# Shaping a nanobody against CaiE

The nanobody covers a mixed surface of carnitine operon protein CaiE from Sedimentisphaera. Short stretches of strand and their adjoining loops lie beside a helical patch, presenting acidic side chains, exposed backbone and hydrophobic groups.

Target sequence: MIHKGPYGREPEIAQSAFVHPSAVIIGNVKIGENVFVGPNASLRADESQSTITVGNNSNIQDNVVMHCLENSSVDVGENCTLGHNVILHAPCKTGTHCSIGFGSILFNCTVGSKVVIKHNCSIDNIEIGSNNLVDSGMIIGGEKDIYKIRELDVKNREFAEDVLKCCLDLAKRYKKIEAEIQSKYQ

Starting nanobody: QVQLQESGGGLVQAGGSLRLSCAASGNTSNIYFTGWYRQAPGKEREFVASIRSDGTIDYADSVKGRFTISRDNAKNTVYLQMNSLKPEDTAVYYCAVLVRSSDGDRPAYVYWGQGTQVTVSS

Computed backbone of the complex, before any changes:
């Protein structure tokens, strides 16, 4: 279900993007080329001067939630993977080639490029530079927790890129059958 | 690029004092946060104290009132004055700085010192 928000802003979705019929996109949401938006994802930029942007080739998996406060944004760069049940709440920004693991929560943070945040992390009130890794289960609530951030290793970088490649291929396959899927949901 | 050198650690009796120094060199103009952390054997590294470029200071509850962080901008050095030391303060003390990138995304880079040992005997 895709519709304008209460402040009159409409979603802008690139033609090559696939949005599953069960996903909800409301308000000032910009979806780039070749993006996959999975089942039951909820992207809602419905407050005054709020924005959600998802860069080209990124994938937004099942039950991902994005929401903004007034005068704030969630910005997801190109070639990112947001795993199942990820929550991004504004203000929140990622660079490119990031991988965010299942159930992780990002709020009030800026994340550089080539950052891997593994599963069930809580990331709040911090800037994380490029080429870093946060292991599963970490709670980072500010600069006092910077010792929990470590340099991204080759294995985790390659795994994240493999997942990105697989998800991009799957998005293209869904796009080829989009009309058939939509006709059955009517 | 930033390099950090800690100094001032050593052996001291309980109730005594030490002053740690964290001297920064290299491209120090974009440092916006300097923090002290400590790690006792077999324990996770923990936050001790911090000072931001705007002068904001924070302390862990366990050291409030006993430790004081200060900065000498001319020397690019941050100090940790540790008074009323307890055996529980025994640890390797590390300084870290956050450096703001000059690009448009503002990602922070973390640089760590090598650590200095503080041992408080009872």
């Amino acid at each position: 279900m895709i519709h304008k928000g209460p402040y009159g802003r409409e979603p802008e979705i690139a033609q090559s993007a696939f949005v599953h019929p069960s996903a909800v996109i409301i308000g000032n949401v910009k979806i780039g080329e070749n993006v996959f938006v999975g089942p039951n994802a909820s992207l809602r930029a419905d407050e005054s001067q709020s924005t959600i942007t998802v860069g080209n080739n990124s994938n937004i998996q099942d039950n991902v939630v994005m929401h903004c406060l007034e005068n704030s944004s969630v910005d997801v760069g190109e070639n990112c993977t947001l795993g199942h049940n990820v929550i991004l709440h504004a203000p929140c920004k990622t660079g490119t080639h990031c991988s965010i693991g299942f159930g992780s929560i990002l709020f009030n943070c800026t994340v550089g490029s080539k950052v891997v945040i593994k599963h069930n992390c809580s990331i709040d009130n911090i800037e994380i530079g490029s080429n870093n890794l946060v292991d599963s289960g970490m709670i980072i609530g500010g600069e006092k927790d910077i010792y929990k951030i470590r340099e991204l290793d080759v294995k985790n970088r390659e795994f994240a890129e493999d997942v990105l490649k697989c998800c991009l291929d799957l998005a293209k396959r869904y796009k080829k059958i989009e009309a058939e899927i939509q006709s059955k949901y009517q | 690029q930033v390099q950090l050198q800690e100094s001032g650690g050593g052996l001291v009796q309980a109730g005594g004092s030490l002053r740690l120094s964290c001297a920064a060199s290299g491209n120090t103009s974009n440092i916006y946060f300097t923090g002290w952390y400590r790690q006792a054997p077999g324990k996770e590294r923990e936050f001790v104290a911090s000072i931001r470029s705007d002068g904001t200071i924070d302390y862990a509850d366990s050291v409030k009132g006993r430790f004081t962080i200060s900065r000498d901008n001319a020397k690019n050095t941050v100090y940790l004055q540790m008074n009323s030391l307890k055996p529980e303060d025994t640890a390797v003390y590390y300084c870290a700085v956050l450096v703001r990138s000059s690009d448009g995304d503002r990602p922070a880079y973390v640089y760590w010192g090598q650590g200095t040992q503080v041992t408080v005997s009872s």

All structures here are models, and every effect on binding is an estimate that no experiment has checked. Residues are numbered sequentially along each chain, without an antibody numbering scheme.

Initially, nanobody framework residues Y37, R45, F47 and W112 cover target K144, I146 and Y147. Among the binding loops, or CDRs, nanobody R52 and R100 form salt bridges with target E143 and E127, respectively. Every change is made in the nanobody, and each design is compared with its parent, the best design up to that point.

## CDR1 beside the glutamates

What does Y32L do in CDR1, where the tyrosine only grazes target E127 and E143?

Prediction: Computed binding goes down sharply, and the parent stays. No reliable binding pose emerges. Leucine lacks both the ring and the hydroxyl, which may help organize the loop, but the tyrosine's sparse contacts do not explain so large a loss.

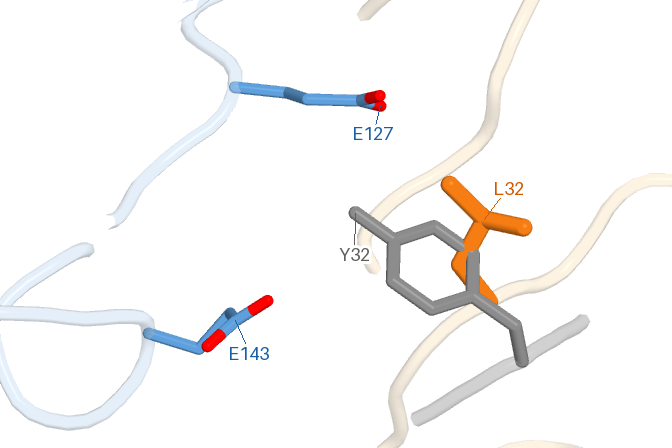
Y32L near target E127 and E143, with the old side chain gray, the new one orange and target residues blue. Dashes in these pictures mark polar contacts in a single prediction; the text goes by what most predictions agree on, which may be fewer bonds.

How does Y32R fare, putting a positive charge in place of that same lightly touching tyrosine?

Prediction: This design is predicted to bind more weakly, so Y32 remains. The model cannot place it with confidence. Nearby target glutamates might seem to invite arginine, but charge apparently does not replace what tyrosine supplies.

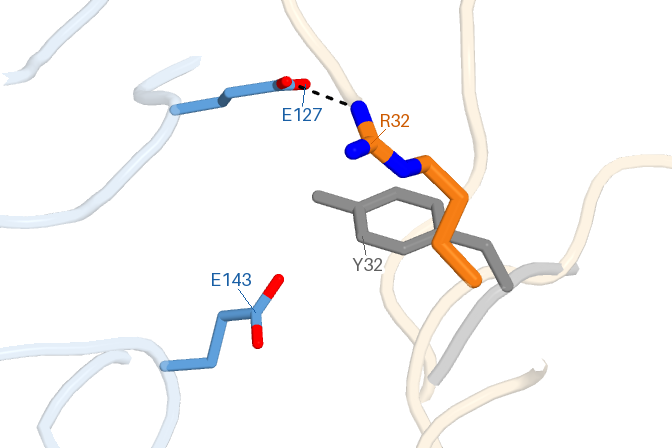
Y32R with target E127 and E143.

## CDR3 and its neighboring loops

What follows from L98F, which enlarges a CDR3 side chain resting against target E143 and I146?

Prediction: Computed binding is about unchanged, and the parent is kept. F98 touches target I146 but no longer E143, the nanobody shifts, and its A108 loses a backbone hydrogen bond to target G129. The ring seems to be accommodated without net benefit.

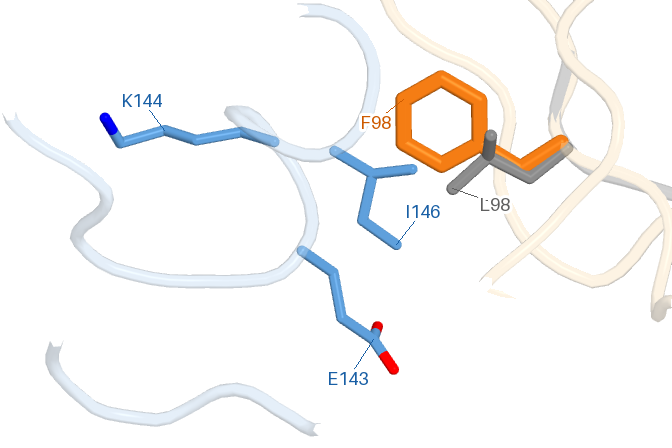
L98F near target E143, K144 and I146, with the parent laid onto the new pose.

Nanobody F33 lies against target E143, R100 pairs with target E127, and P107 rests on target G112. What happens with F33M, R100V and P107I together?

Prediction: The calculation strongly disfavors the design, which is set aside without a dependable pose. Valine cannot keep the salt bridge, and losing proline may loosen CDR3, though the individual effects cannot be separated.

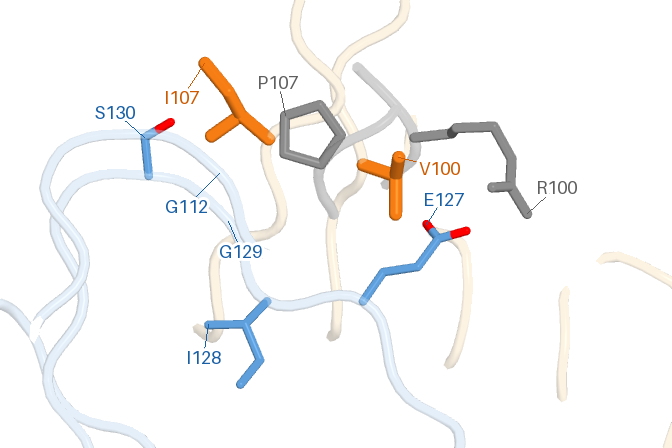
P107I and R100V beside target G112, E127, I128, G129 and S130.

What if Y32Q accompanies A108P? The tyrosine brushes the target glutamates, while the alanine touches target E127 and shares a backbone hydrogen bond with target G129.

Prediction: Predicted affinity falls steeply, and neither change is kept. The binding geometry is uncertain. Proline has no backbone NH and restricts the chain, so it could disrupt that pairing, although losing Y32 may be damaging enough.

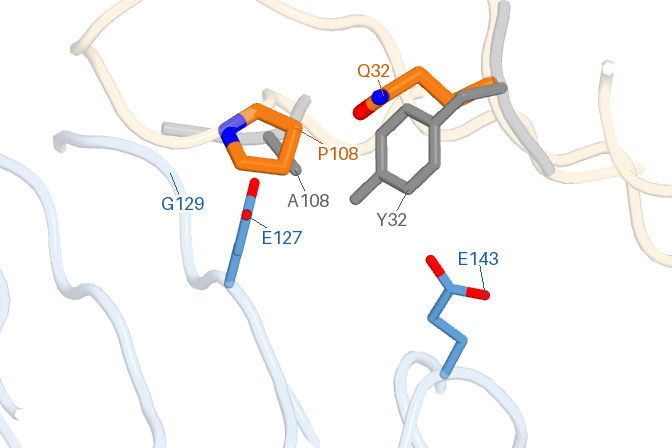
A108P and Y32Q with target E127, G129 and E143.

How do F33S and R106T affect binding, replacing a ring against target E143 and an arginine that scarcely reaches target E127?

Prediction: The pair is predicted to bind much more weakly and is dropped. No convincing complex forms in the model. Serine probably leaves much of the ring's space empty, but the arginine change may also contribute.

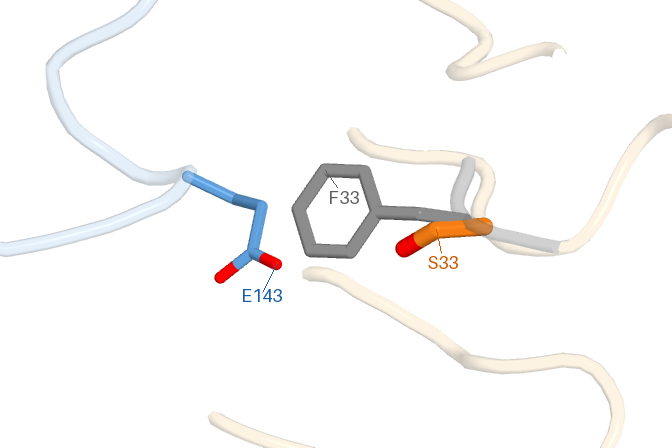
F33S beside target E143, with the variant laid onto the parent's pose.

What comes of adding bulk through A96Y, G104I and P107Y? The alanine and glycine skim target I146 and K93, respectively, and the proline sits on target G112.

Prediction: Computed binding drops a long way, leaving the parent in place. With no trustworthy pose, crowding and an altered CDR3 shape are only possible explanations. Glycine and proline both shape the backbone in ways other residues seldom reproduce.

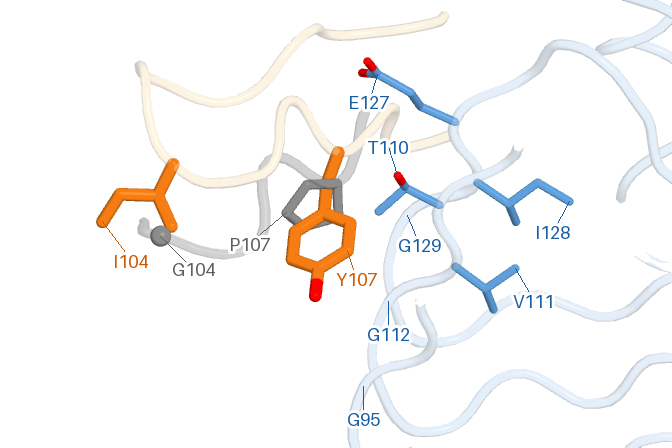
P107Y and G104I among target residues including T110, G112, E127 and G129.

What is the effect of F33H with L98A, when both original residues touch target E143 and the leucine also meets target I146?

Prediction: This combination is heavily disfavored by the calculation and is not retained. Its placement is unresolved. A more polar ring and a shortened side chain plausibly thin the packing in this area.

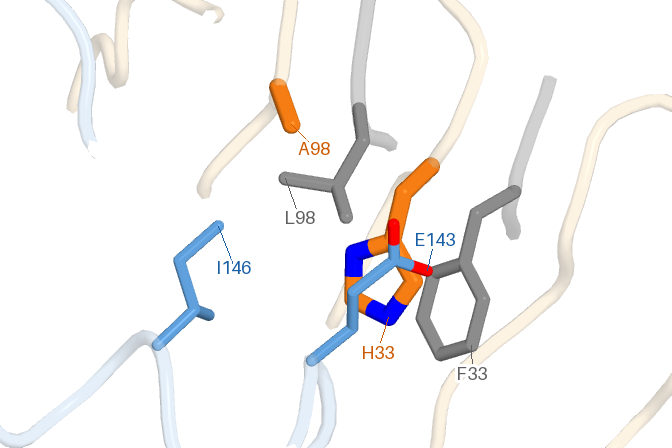
F33H and L98A with target E143 and I146.

Where do R52P, R100Y and A108I lead? They replace the arginines paired with target E143 and E127, plus the alanine hydrogen-bonded to target G129.

Prediction: Predicted affinity falls greatly, and the starting sequence remains the parent. The model finds no assured fit. Neither proline nor tyrosine supplies a positive charge, so lost salt bridges are a likely cause, perhaps compounded by the bulk of isoleucine.

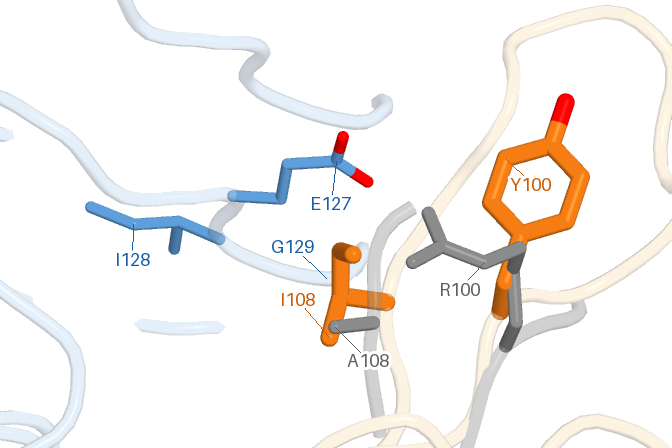
A108I and R100Y beside target E127, I128 and G129.

## CDR2 and the interface margins

What does R52K do, exchanging one positive side chain for another at the CDR2 salt bridge to target E143?

Prediction: The design is predicted to bind more tightly and becomes the parent. K52 keeps the salt bridge. Its compact charged tip may fit better than arginine's broad one, although the contacts alone do not explain the gain.

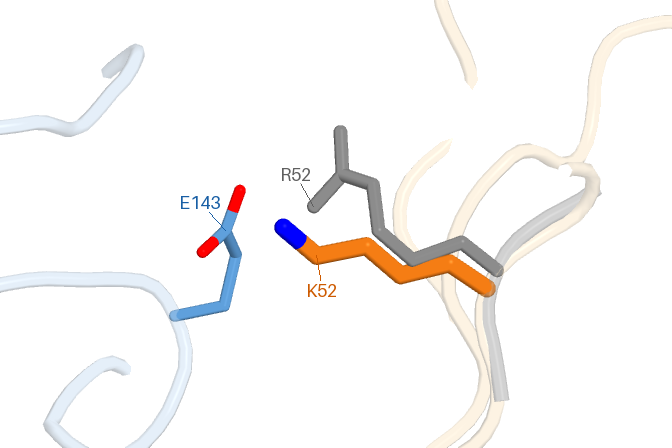
R52K beside target E143.

How does the nanobody respond to F33Y and S53R? The phenylalanine leans on target E143, while the serine has no persistent target contact.

Prediction: Computed binding goes up, and both changes carry forward. Y33 still lies against target E143, and R53 finds no steady partner. Nanobody Y37 gains a hydrogen bond to the target K144 backbone, while target Y147 loses packing with nanobody E44 and a hydrogen bond to the nanobody R45 backbone. A subtle reseating may be responsible, but neither change can take sole credit.

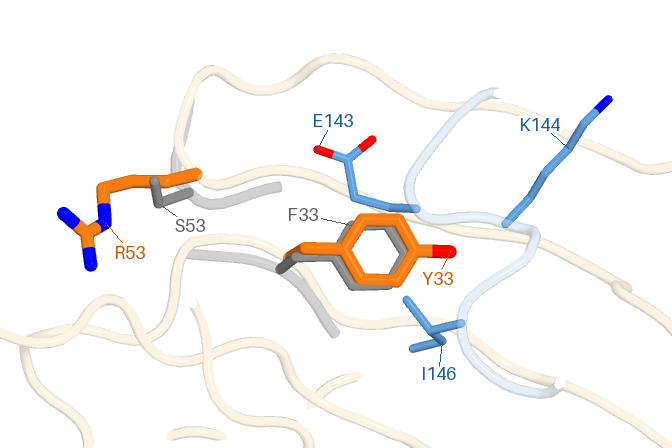
F33Y and S53R with target E143, K144 and I146.

What happens with Y109T, which trims a CDR3 ring that only brushes target S130?

Prediction: The calculation favors this design, making it the new parent. T109 has no lasting target contact, and nanobody V110 loses its packing against target I146. These contacts do not account for the gain; threonine may better suit the local backbone.

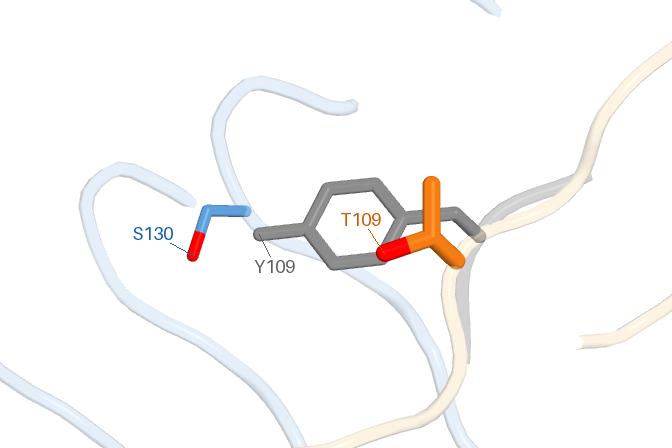
Y109T near target S130.

## Around target E143

Nanobody Y33 touches target E143, and K52 pairs with its charge. What do Y33E and K52F do together?

Prediction: Computed binding goes far down, so both are discarded. No credible pose is found. Adding an acid while removing the neighboring positive charge probably makes this region inhospitable to the target glutamate.

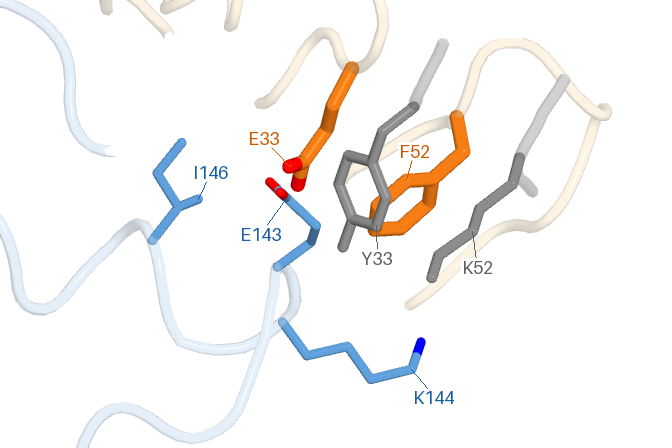
Y33E and K52F near target E143, K144 and I146.

What about Y33W alone, enlarging the aromatic ring against target E143?

Prediction: The design is predicted to bind far more weakly, and Y33 stays. W33 still touches target E143, but nanobody K52 loses its salt bridge and nanobody Y37 its hydrogen bond to the target K144 backbone. The larger ring appears to keep its own contact at its neighbors' expense.

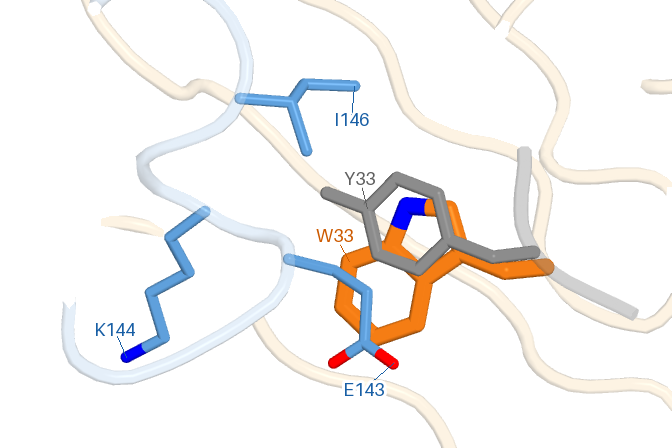
Y33W with target E143, K144 and I146.

How do Y33N and R100Y fare, replacing the ring against target E143 and the arginine paired with target E127?

Prediction: There is a large fall in predicted affinity, and the parent is retained. The complex cannot be modeled reliably. Reduced packing at one glutamate and lost charge pairing at the other could each contribute.

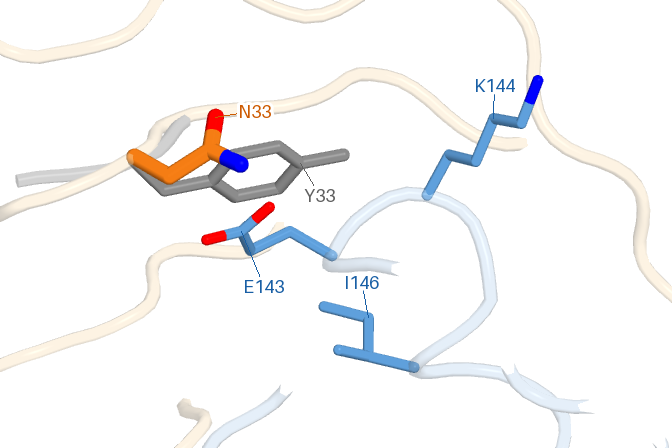
Y33N near target E143, K144 and I146, with the variant laid onto the parent's pose.

## CDR3 along the target loops

What results from T56S in CDR2 with G104P and R106N in CDR3? In this parent, the threonine and glycine lack steady target contacts, and the arginine just grazes target E127.

Prediction: Predicted affinity rises, and all three changes enter the parent. N106 nestles against target S130 and hydrogen-bonds to its backbone. Nanobody D105 gains hydrogen bonds with target S113, including backbone pairing, and nanobody Y32 now hydrogen-bonds to target E127. In exchange, nanobody P107 leaves target I128 and G129, and the nanobody A108 backbone loses its hydrogen bond to target E127.

Proline may steady a loop shape that lets the short, polar asparagine reach the target backbone, though no change is tested alone.

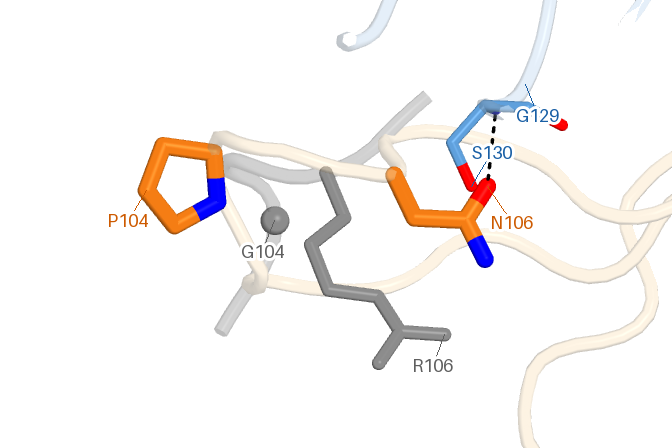
R106N and G104P near target G129 and S130, with the parent laid onto the new pose.

What do Y33A, P107D and V110A bring? The tyrosine meets target E143, the proline lies on target T110 and G112, and the valine lightly touches target I146.

Prediction: The design is strongly disfavored by the calculation, and the parent stands. A33 has no steady target contact, D107 hydrogen-bonds to target N131, and A110 still only skims target I146. Nanobody S50 gains packing and a hydrogen bond with target E143, while nanobody Y32 trades its hydrogen bond to target E127 for packing. Nanobody Y37 and D105 lose their bonds to the backbones of target K144 and S113, respectively. The new contacts apparently cannot offset these losses.

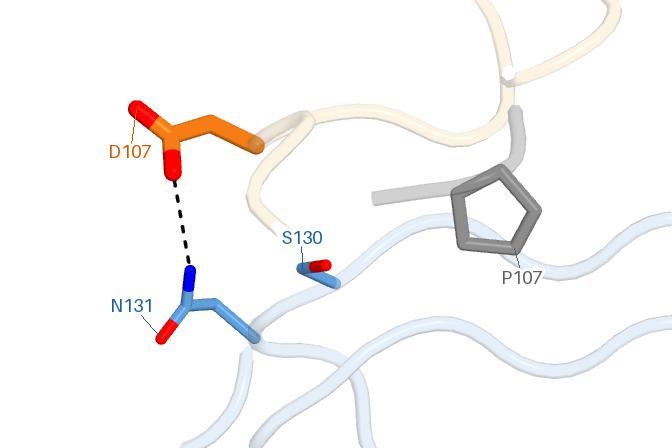
P107D near target S130 and N131, with the parent laid onto the new pose.

## The whole interface

The best design carries F33Y, R52K, S53R, T56S, G104P, R106N and Y109T. It is predicted to bind far more tightly than the starting nanobody, and its interface is modeled with confidence.

Its sequence: QVQLQESGGGLVQAGGSLRLSCAASGNTSNIYYTGWYRQAPGKEREFVASIKRDGSIDYADSVKGRFTISRDNAKNTVYLQMNSLKPEDTAVYYCAVLVRSSDPDNPATVYWGQGTQVTVSS

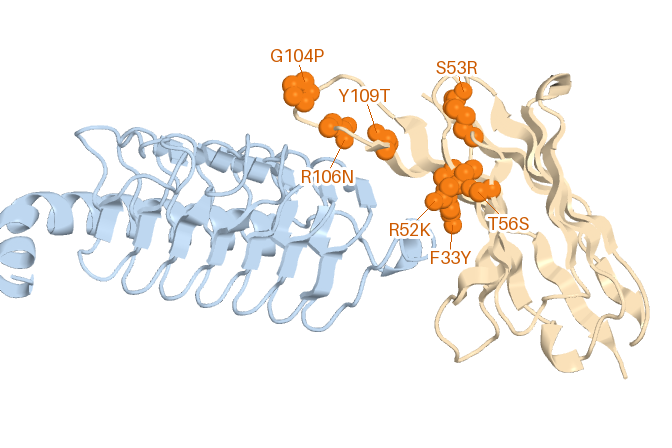
The whole complex, with the target pale blue, the nanobody pale orange and side chains that differ from the start as orange spheres.

The predictions favor a positive partner for each of the target glutamates: nanobody K52, preferred over arginine, for target E143, and nanobody R100 for target E127. Beside these, they favor tyrosines at nanobody positions 32 and 33 and a hydrophobic residue at 98, where leucine suffices. Framework Y37, R45, F47 and W112 cover target K144, I146 and Y147, though alternatives there are untested.

Along the target loops, the favored CDR3 combines P104 and P107, which probably constrain its shape, with short polar D105 and N106 facing target S113 and S130. Small nanobody A108 pairs with the target G129 backbone, and threonine is preferred to tyrosine at nanobody position 109. Much of this evidence comes from grouped changes, so it supports the combination more firmly than each residue.

In the nanobody, the predictions argue against leucine or arginine at 32 and tryptophan at 33. They also disfavor combinations that remove a salt bridge, strip the ring from position 33, or replace P107 or A108.